The target is a DXP reductoisomerase C-terminal domain-containing protein from Alphaproteobacteria.

Target sequence: MKRLDLAQISRLDFEAPDDTQFPALRMAREALRQGGFAPTILNAANEIAVAAFLDRRIGFLDITSVVENCLAAFPHSEPDSLESIYDMDARVRAQADICIKALA

Starting nanobody (both chains are numbered sequentially): QVKLEESGGGLVQAGRSLRLSCAASEHLYSEKFLGWFRQAPGKERESVAVIAVDKDKTSYADSVKGRFTISRDNAKKTLYLQMNSLKPEDTAVYYCAAFEGSGGAKGSWGQGTQVTVSS

The two are predicted to dock like this:
Amino acid sequence: MKRLDLAQISRLDFEAPDDTQFPALRMAREALRQGGFAPTILNAANEIAVAAFLDRRIGFLDITSVVENCLAAFPHSEPDSLESIYDMDARVRAQADICIKALA
Amino acid sequence: QVKLEESGGGLVQAGRSLRLSCAASEHLYSEKFLGWFRQAPGKERESVAVIAVDKDKTSYADSVKGRFTISRDNAKKTLYLQMNSLKPEDTAVYYCAAFEGSGGAKGSWGQGTQVTVSS
Repeated sequence: MKRLDLAQISRLDFEAPDDTQFPALRMAREALRQGGFAPTILNAANEIAVAAFLDRRIGFLDITSVVENCLAAFPHSEPDSLESIYDMDARVRAQADICIKALA
Repeated sequence: QVKLEESGGGLVQAGRSLRLSCAASEHLYSEKFLGWFRQAPGKERESVAVIAVDKDKTSYADSVKGRFTISRDNAKKTLYLQMNSLKPEDTAVYYCAAFEGSGGAKGSWGQGTQVTVSS
């Protein structure tokens, strides 16, 4: 059930386990619960950050930082068209790139 | 309680300079990202400049690169945006923002300061 490195857990301040143990899972669950643009933002930011990590431009923990920035920076309202989803995806990818350049 | 408070906006002629300030509480000043965003009339809010706090490294939107400089004063917990060679298209409300790294996807935003660039 739990995937965690116990040494890593013991170094963190105690918060609710979901907040500190599984940030990617928590973010995905919250994006699905919110609906609207949130899943689009998560997917776009994550794809850009993972590619940057695989290219060794950022560290593994930086992926979460980029995705969290993008989720906070854009509205989670309901899309009103397919074009609005494509527009949001493009804007999120640009923001993720800005964050990655500051982290690299 | 003051969390993020922008100042320094105003009316300025194209080609001139303006410096924005953002006073931040200790907690928000220590977030993973600090940055400036702007929203022009009829447009969506867009990123202008970002500092990655742990790296102490900056990044800029292409539209402002070479003209704007983000900086900070750690003793004053203050974020700055130096805006040089201003253009009418820089007219917007400018927001200071801090982004948590706690896994909550939480951002804190100031109230904004208006910058108007006349031709």

All structures and effects described here come from computational prediction of the interface, not from measurement.

The first round changes binder Gly107 to Ala in CDR3, and the predicted binding verdict is strongly favorable. Glycine only grazes target Ala72, whereas the added methyl group rests against it, probably filling a small nonpolar gap. Nearby, binder Ala105 shifts from target Leu71 to Glu68. This design becomes the template, the best so far, on which further changes are made.

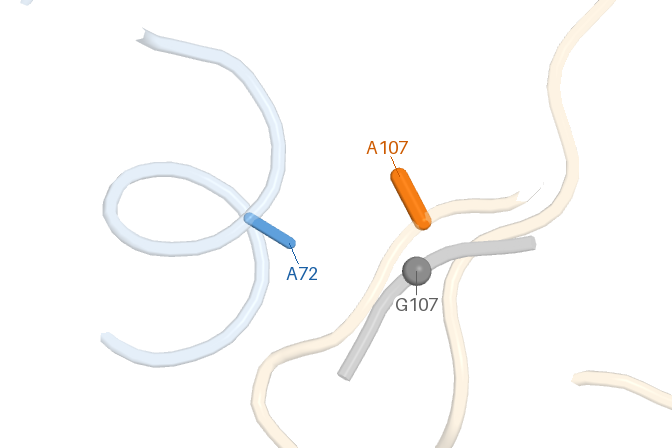
Gly107 to Ala beside target Ala72, with the old side chain gray, the new one orange and target residues blue. Throughout, dashed lines are the polar contacts of just the one model drawn; the text goes by what most predictions agree on, which may be fewer bonds.

Swapping Ala52 to Gly in CDR2 is expected to leave a weaker binder. Alanine sits against target Ala102 and Leu103, while glycine hardly reaches Ala102. Binder Lys55 also loses Leu103, and binder Lys32 loses its hydrogen bond to target Ser65. The methyl group seems to help seat the loop on this helix end, and the template keeps it.

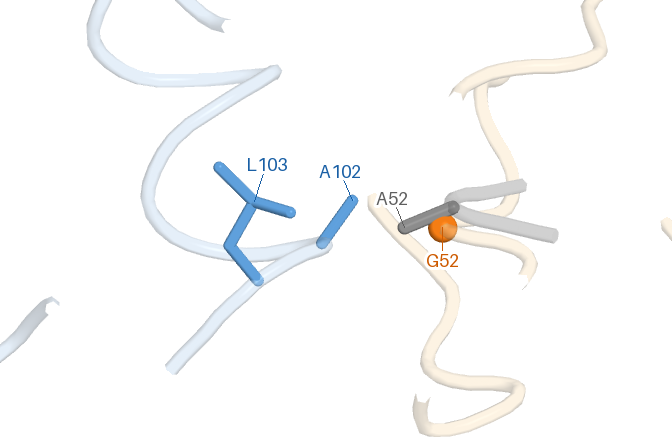
Ala52 to Gly, with target Ala102 and Leu103.

Ala52 to Leu probably makes a much worse binder. Leucine still meets target Ala102 and Leu103, but binder Phe33 loses target Ser65 and binder Lys55 loses Leu103. The branched side chain may be too bulky here, displacing its neighbors without reaching anything new.

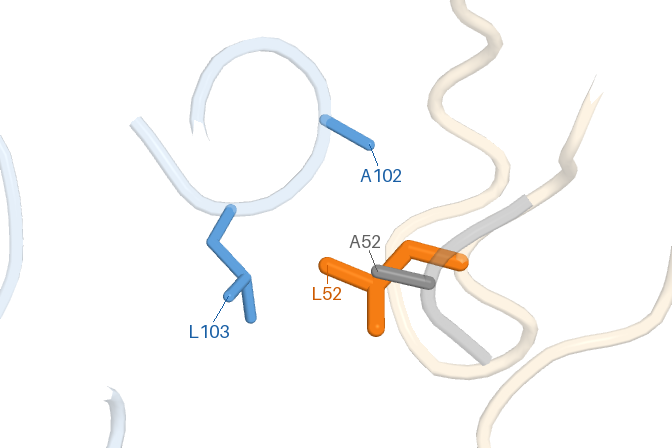
Ala52 to Leu, with target Ala102 and Leu103.

With Phe99 to Tyr and Ala107 to Ser in CDR3, the target is predicted to find the binder a much looser partner. Phenylalanine covers target Asn69, Ala72 and Ala73, but tyrosine keeps only Asn69. Serine trades nonpolar contact with Ala72 for a hydrogen bond to its backbone. Hydroxyl groups may suit this alanine patch poorly, though the two effects cannot be separated. Neither change is kept.

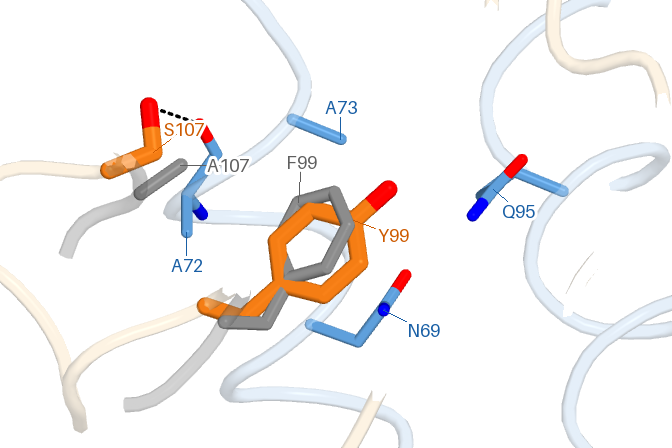
Phe99 to Tyr and Ala107 to Ser, with target Asn69, Ala72, Ala73 and Gln95.

The next round changes Tyr29 to Asp in CDR1, and this binder is computed to bind more strongly than the template. Neither side chain makes a lasting contact with the target, and binder Lys32 loses its hydrogen bond to target Ser65, so the contacts do not explain the gain. Asp29 joins the template.

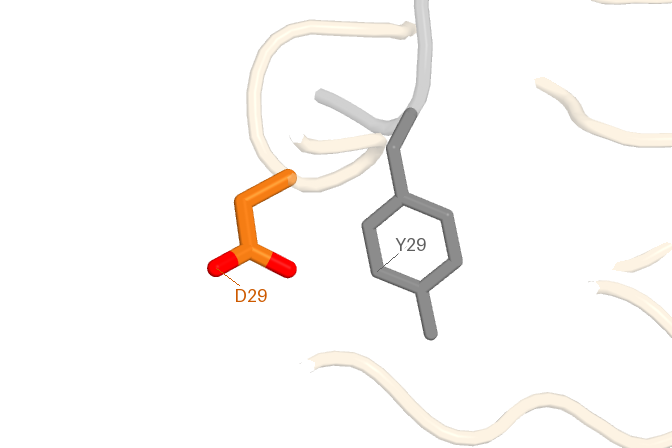
Tyr29 to Asp, with the old binder laid onto the new pose and no target residue near enough to draw.

For Gly101 to Leu in CDR3, the predicted verdict is neutral. Glycine just brushes target Glu68, while leucine lies across Ser65, Glu68 and Asn69. These residues are polar, so covering them with a hydrocarbon side chain may earn little. The template keeps glycine.

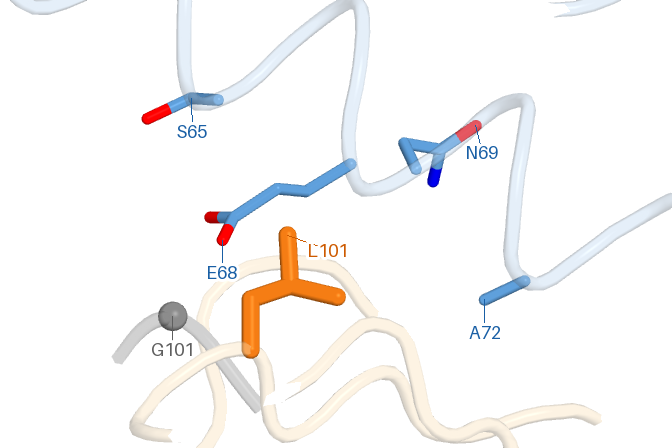
Gly101 to Leu, with target Ser65, Glu68, Asn69 and Ala72.

Swapping Thr58 to Ala in CDR2 together with Phe99 to Tyr should leave a weaker binder. Position 58 is only marginally in touch with target Ala102 either way. Tyrosine keeps target Asn69 and Ala72 and hydrogen bonds to Glu68, but again loses Ala73. That loss is the likelier cause, although this round does not isolate it.

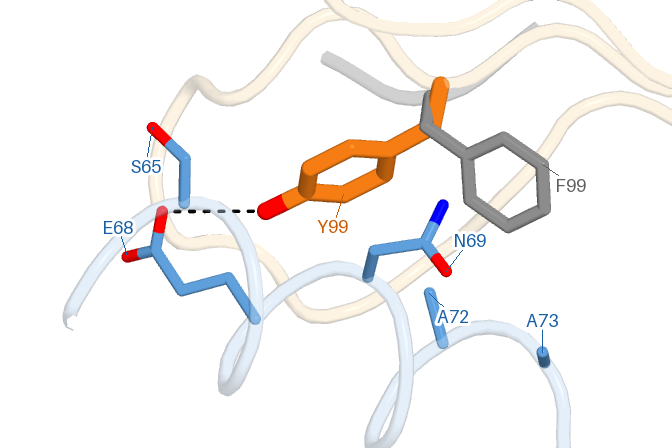
Phe99 to Tyr, with target Ser65, Glu68, Asn69, Ala72 and Ala73.

Ala52 to Asp probably gives a much worse binder. The prediction cannot place this variant reliably on the target, so its contacts are unknown. A carboxylate would plausibly be costly to bury where alanine meets the nonpolar target residues Ala102 and Leu103.

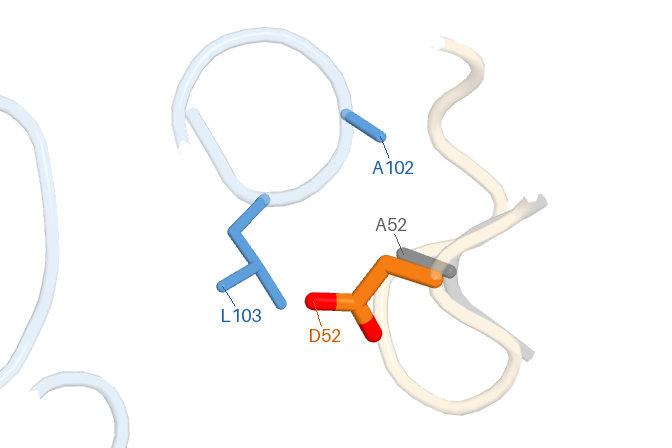
Ala52 to Asp, with the variant laid onto the earlier design's pose beside target Ala102 and Leu103.

If Phe99 is changed to Trp, the target is expected to find a much looser partner. Tryptophan retains target Asn69 and Ala72 and donates a hydrogen bond to the Asn69 backbone, but gives up Ala73. As a lone change, it suggests that the fit of the phenyl ring matters more than a larger ring or an extra hydrogen bond.

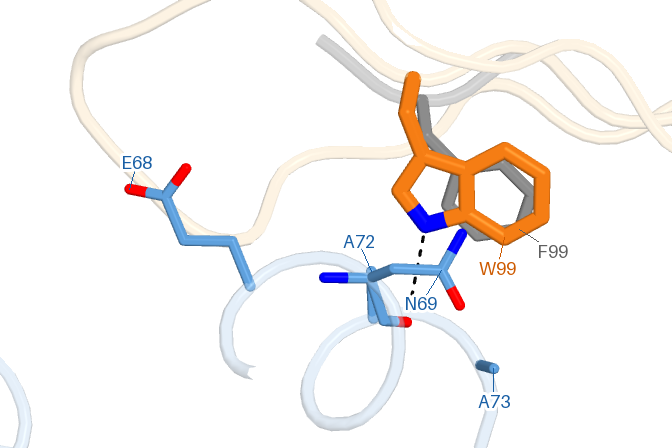
Phe99 to Trp, with target Glu68, Asn69, Ala72 and Ala73.

With Gly104 to Asn and Lys106 to Tyr in CDR3, the binder is computed to bind more strongly than the template. Like glycine, asparagine only skims target Glu68, though it also approaches Arg26. Position 106 stays at the fringe of target Ala72. The backbone of binder Ser102 gains a hydrogen bond to Glu68, so the benefit may come through loop shape. Neither change can be credited alone, and both enter the template.

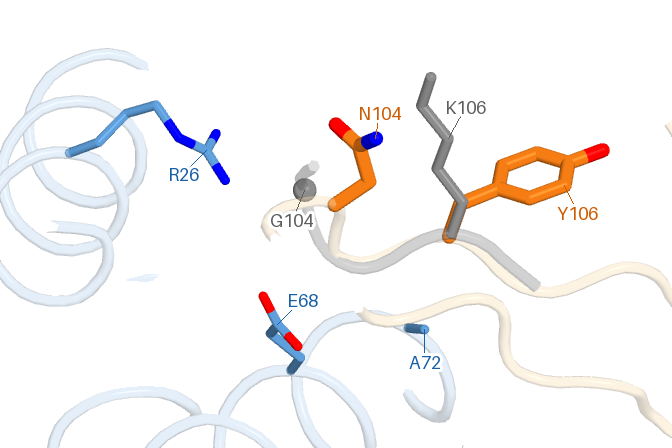
Gly104 to Asn and Lys106 to Tyr, with target Arg26, Glu68 and Ala72.

Looking at Lys55 to Val in CDR2, the predicted verdict is unfavorable. Lysine lies against target Leu103, presumably through the hydrocarbon part of its long side chain. Valine is nonpolar but seems too short, making only glancing contact with Ala102 and Leu103. Lysine stays.

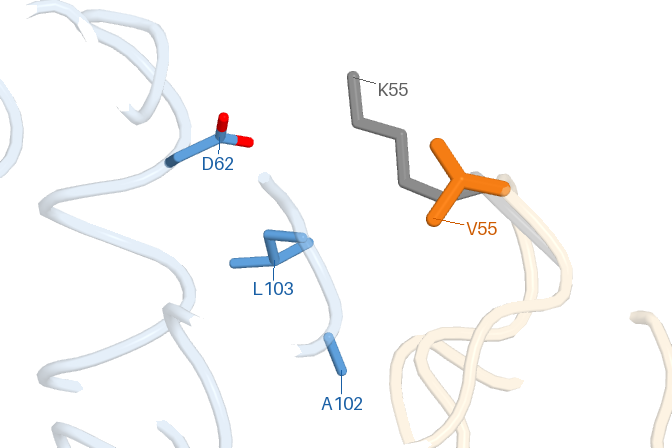
Lys55 to Val, with target Asp62, Ala102 and Leu103.

Swapping Val50 to Ala in CDR2 is predicted to leave an equally good binder. Valine rests on target Ile98, which alanine scarcely reaches. Meanwhile, binder Asp62 forms a salt bridge with target Lys101, and binder Lys65 no longer sits close to that like charge. Better charge pairing may offset the lost packing. The template keeps valine.

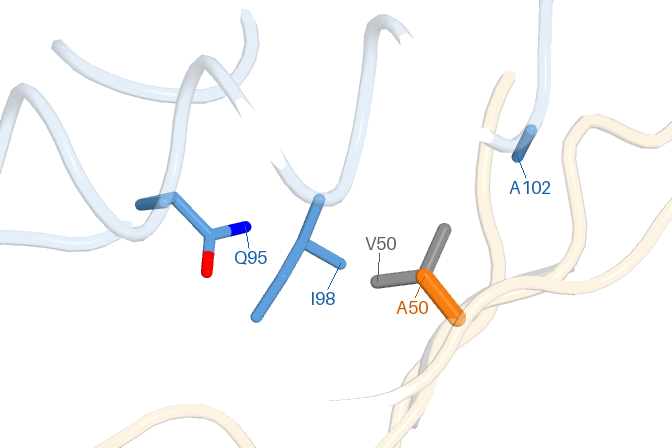
Val50 to Ala, with target Gln95, Ile98 and Ala102.

Ala52 to Leu, tried again on the current template, probably makes a much worse binder. Leucine contacts target Ala102 and Leu103 as alanine does. The salt bridge from binder Asp62 to target Lys101 appears, but the backbone bond from binder Ser102 to target Glu68 disappears. Extra bulk may again be disturbing how the binder sits.

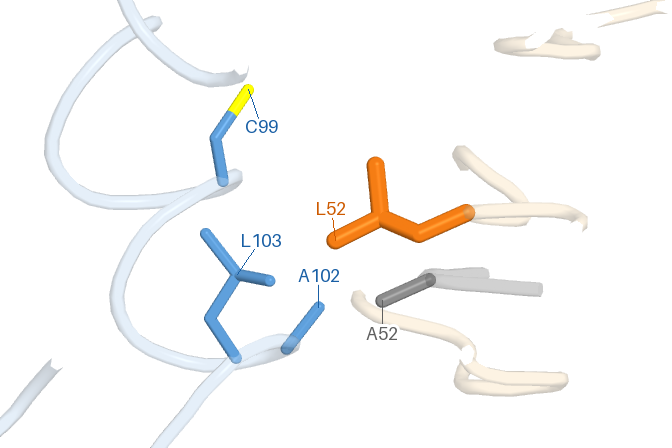
Ala52 to Leu, with target Cys99, Ala102 and Leu103.

With Tyr106 changed to His, the target should find an essentially unchanged partner. Both rings make only faint contact with target Ala72, which suggests that the interface depends little on this side chain. Tyrosine stays.

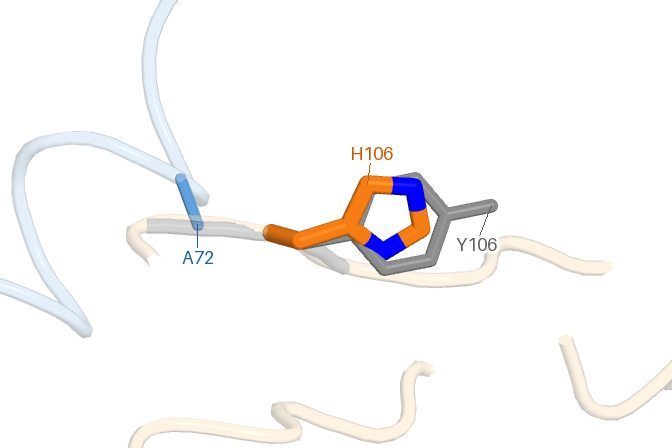
Tyr106 to His, with target Ala72.

Carrying Ser102 to Arg and Tyr106 to Leu in CDR3, the binder is computed to bind about as strongly as the template. Position 102 loses its backbone hydrogen bond to target Glu68, and arginine forms no salt bridge in its place. Leucine, like tyrosine, only brushes target Ala72. Neither that bond nor a ring at 106 appears essential, and the template is unchanged.

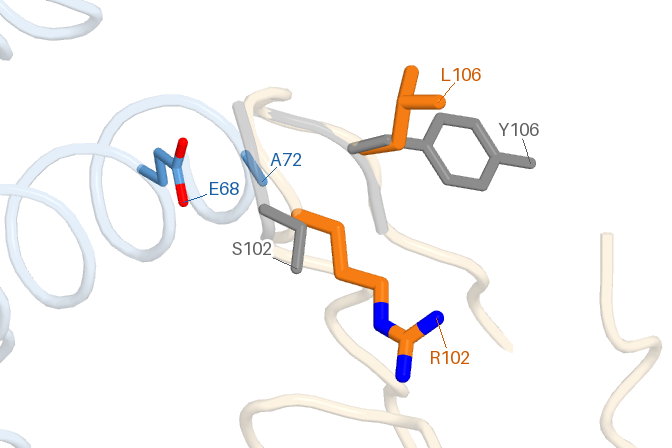
Ser102 to Arg and Tyr106 to Leu, with target Glu68 and Ala72.

For Phe33 to Tyr in CDR1 with Ala107 to Ile, the predicted verdict is strongly unfavorable. In the template, Phe33 bridges two target helices through Ser65, Asn69, Cys99 and Leu103, and Ala107 rests on target Ala72. The variant adopts a different pose, with tyrosine on target Val50 and isoleucine on target Phe60. Either larger side chain could be spoiling the original fit.

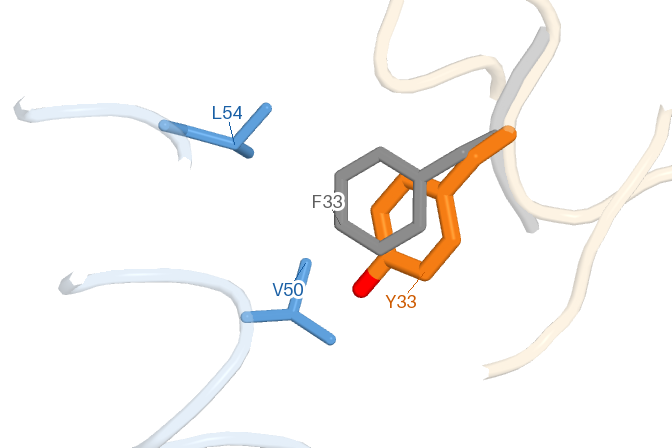
Phe33 to Tyr, with the old binder laid onto the new pose beside target Val50 and Leu54.

Swapping Ala52 to Lys is expected to leave a weaker binder. Lysine keeps target Ala102 and Leu103, while binder Lys55 trades packing against Leu103 for a hydrogen bond to its backbone, and binder Ala105 loses target Glu68. The penalty is milder than with leucine, perhaps because a flexible chain can bend out of a tight space. Alanine stays.

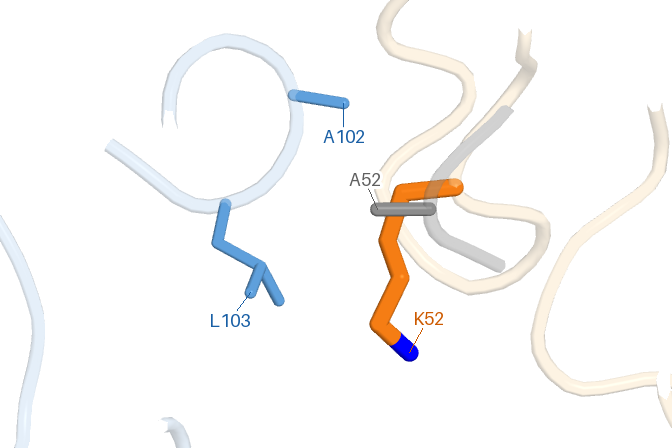
Ala52 to Lys, with target Ala102 and Leu103.

Ser102 to Arg on its own is probably a neutral change. The hydrogen bond to target Glu68 survives this time, and because it comes from the backbone, either residue can supply it. The positive charge brings no evident benefit, so serine stays.

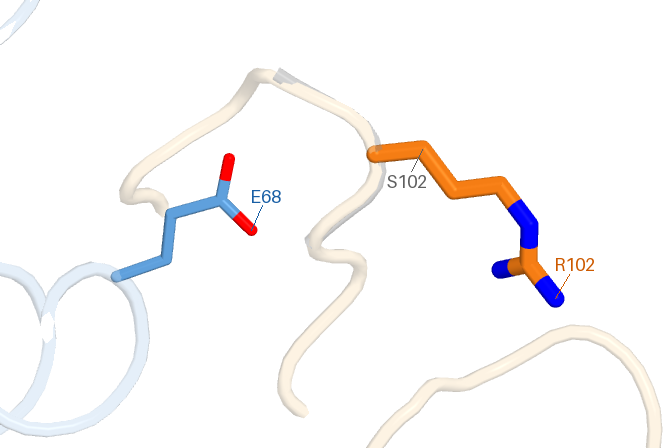
Ser102 to Arg, with target Glu68.

If Phe99 to Gln and Ala105 to Val are built into CDR3, the target is predicted to find a much looser partner. Glutamine keeps target Asn69 but loses Ala72 and Ala73. In this template Ala105 touches target Glu68 and Leu71, whereas valine holds only Leu71. Binder Ala107 also comes away from Ala72. Uncovering the alanine patch is a likely cause, though either change may contribute.

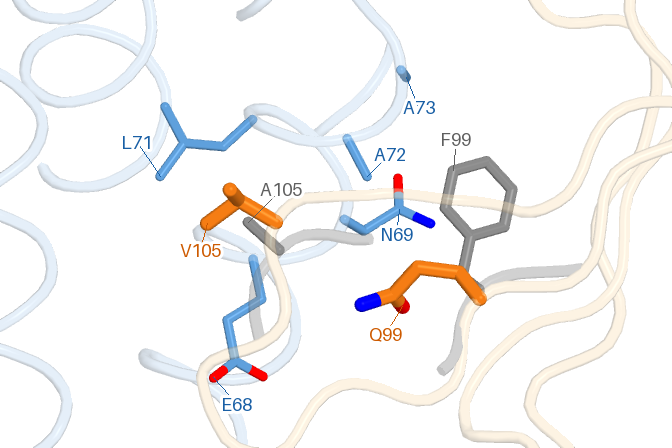
Phe99 to Gln and Ala105 to Val, with target Glu68, Asn69, Leu71, Ala72 and Ala73.

The best design overall carries Tyr29 to Asp, Gly104 to Asn, Lys106 to Tyr and Gly107 to Ala. It is predicted to bind far better than the starting nanobody, with a confidently modelled interface.

Final sequence: QVKLEESGGGLVQAGRSLRLSCAASEHLDSEKFLGWFRQAPGKERESVAVIAVDKDKTSYADSVKGRFTISRDNAKKTLYLQMNSLKPEDTAVYYCAAFEGSGNAYASWGQGTQVTVSS

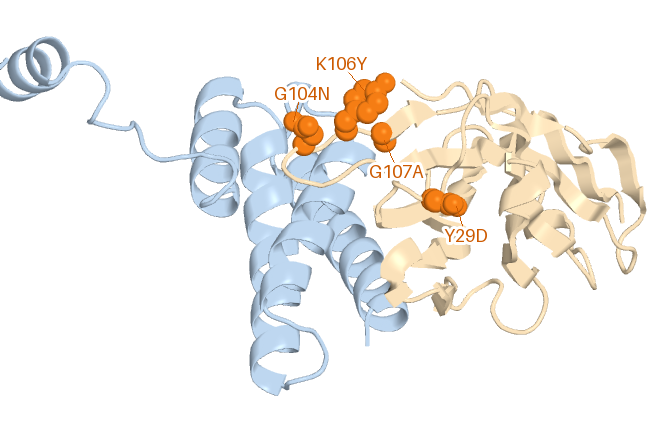
The final complex, with the target pale blue, the binder pale orange and side chains that differ from the start as orange spheres.

The predictions favor a close nonpolar fit on two target helices. Around target Asn69, Ala72 and Ala73, they favor Phe at binder position 99 and Ala at 107. At target Ala102 and Leu103, they favor Ala at binder position 52 and the reach of Lys at 55. Binder Phe33 spans both helices and is best retained, although it is never changed alone.

Supporting contacts, not tested directly, include binder Phe37 and Trp109 on target Ala73, and hydrogen bonds from binder Ser47, Lys57 and Ser59 to target Gln95, Ala104 and Ile98, respectively. The CDR3 backbone bonds to target Glu68 and Arg26. Asp29 is favored for reasons the contacts do not reveal, as is Asn104 when introduced with Tyr106. Binder positions 50, 101, 102 and 106 tolerate the alternatives tried.

The predictions argue against glycine, bulk or charge at binder position 52, a short side chain at 55, and replacements at 99 that give up target Ala73, even in exchange for a hydrogen bond.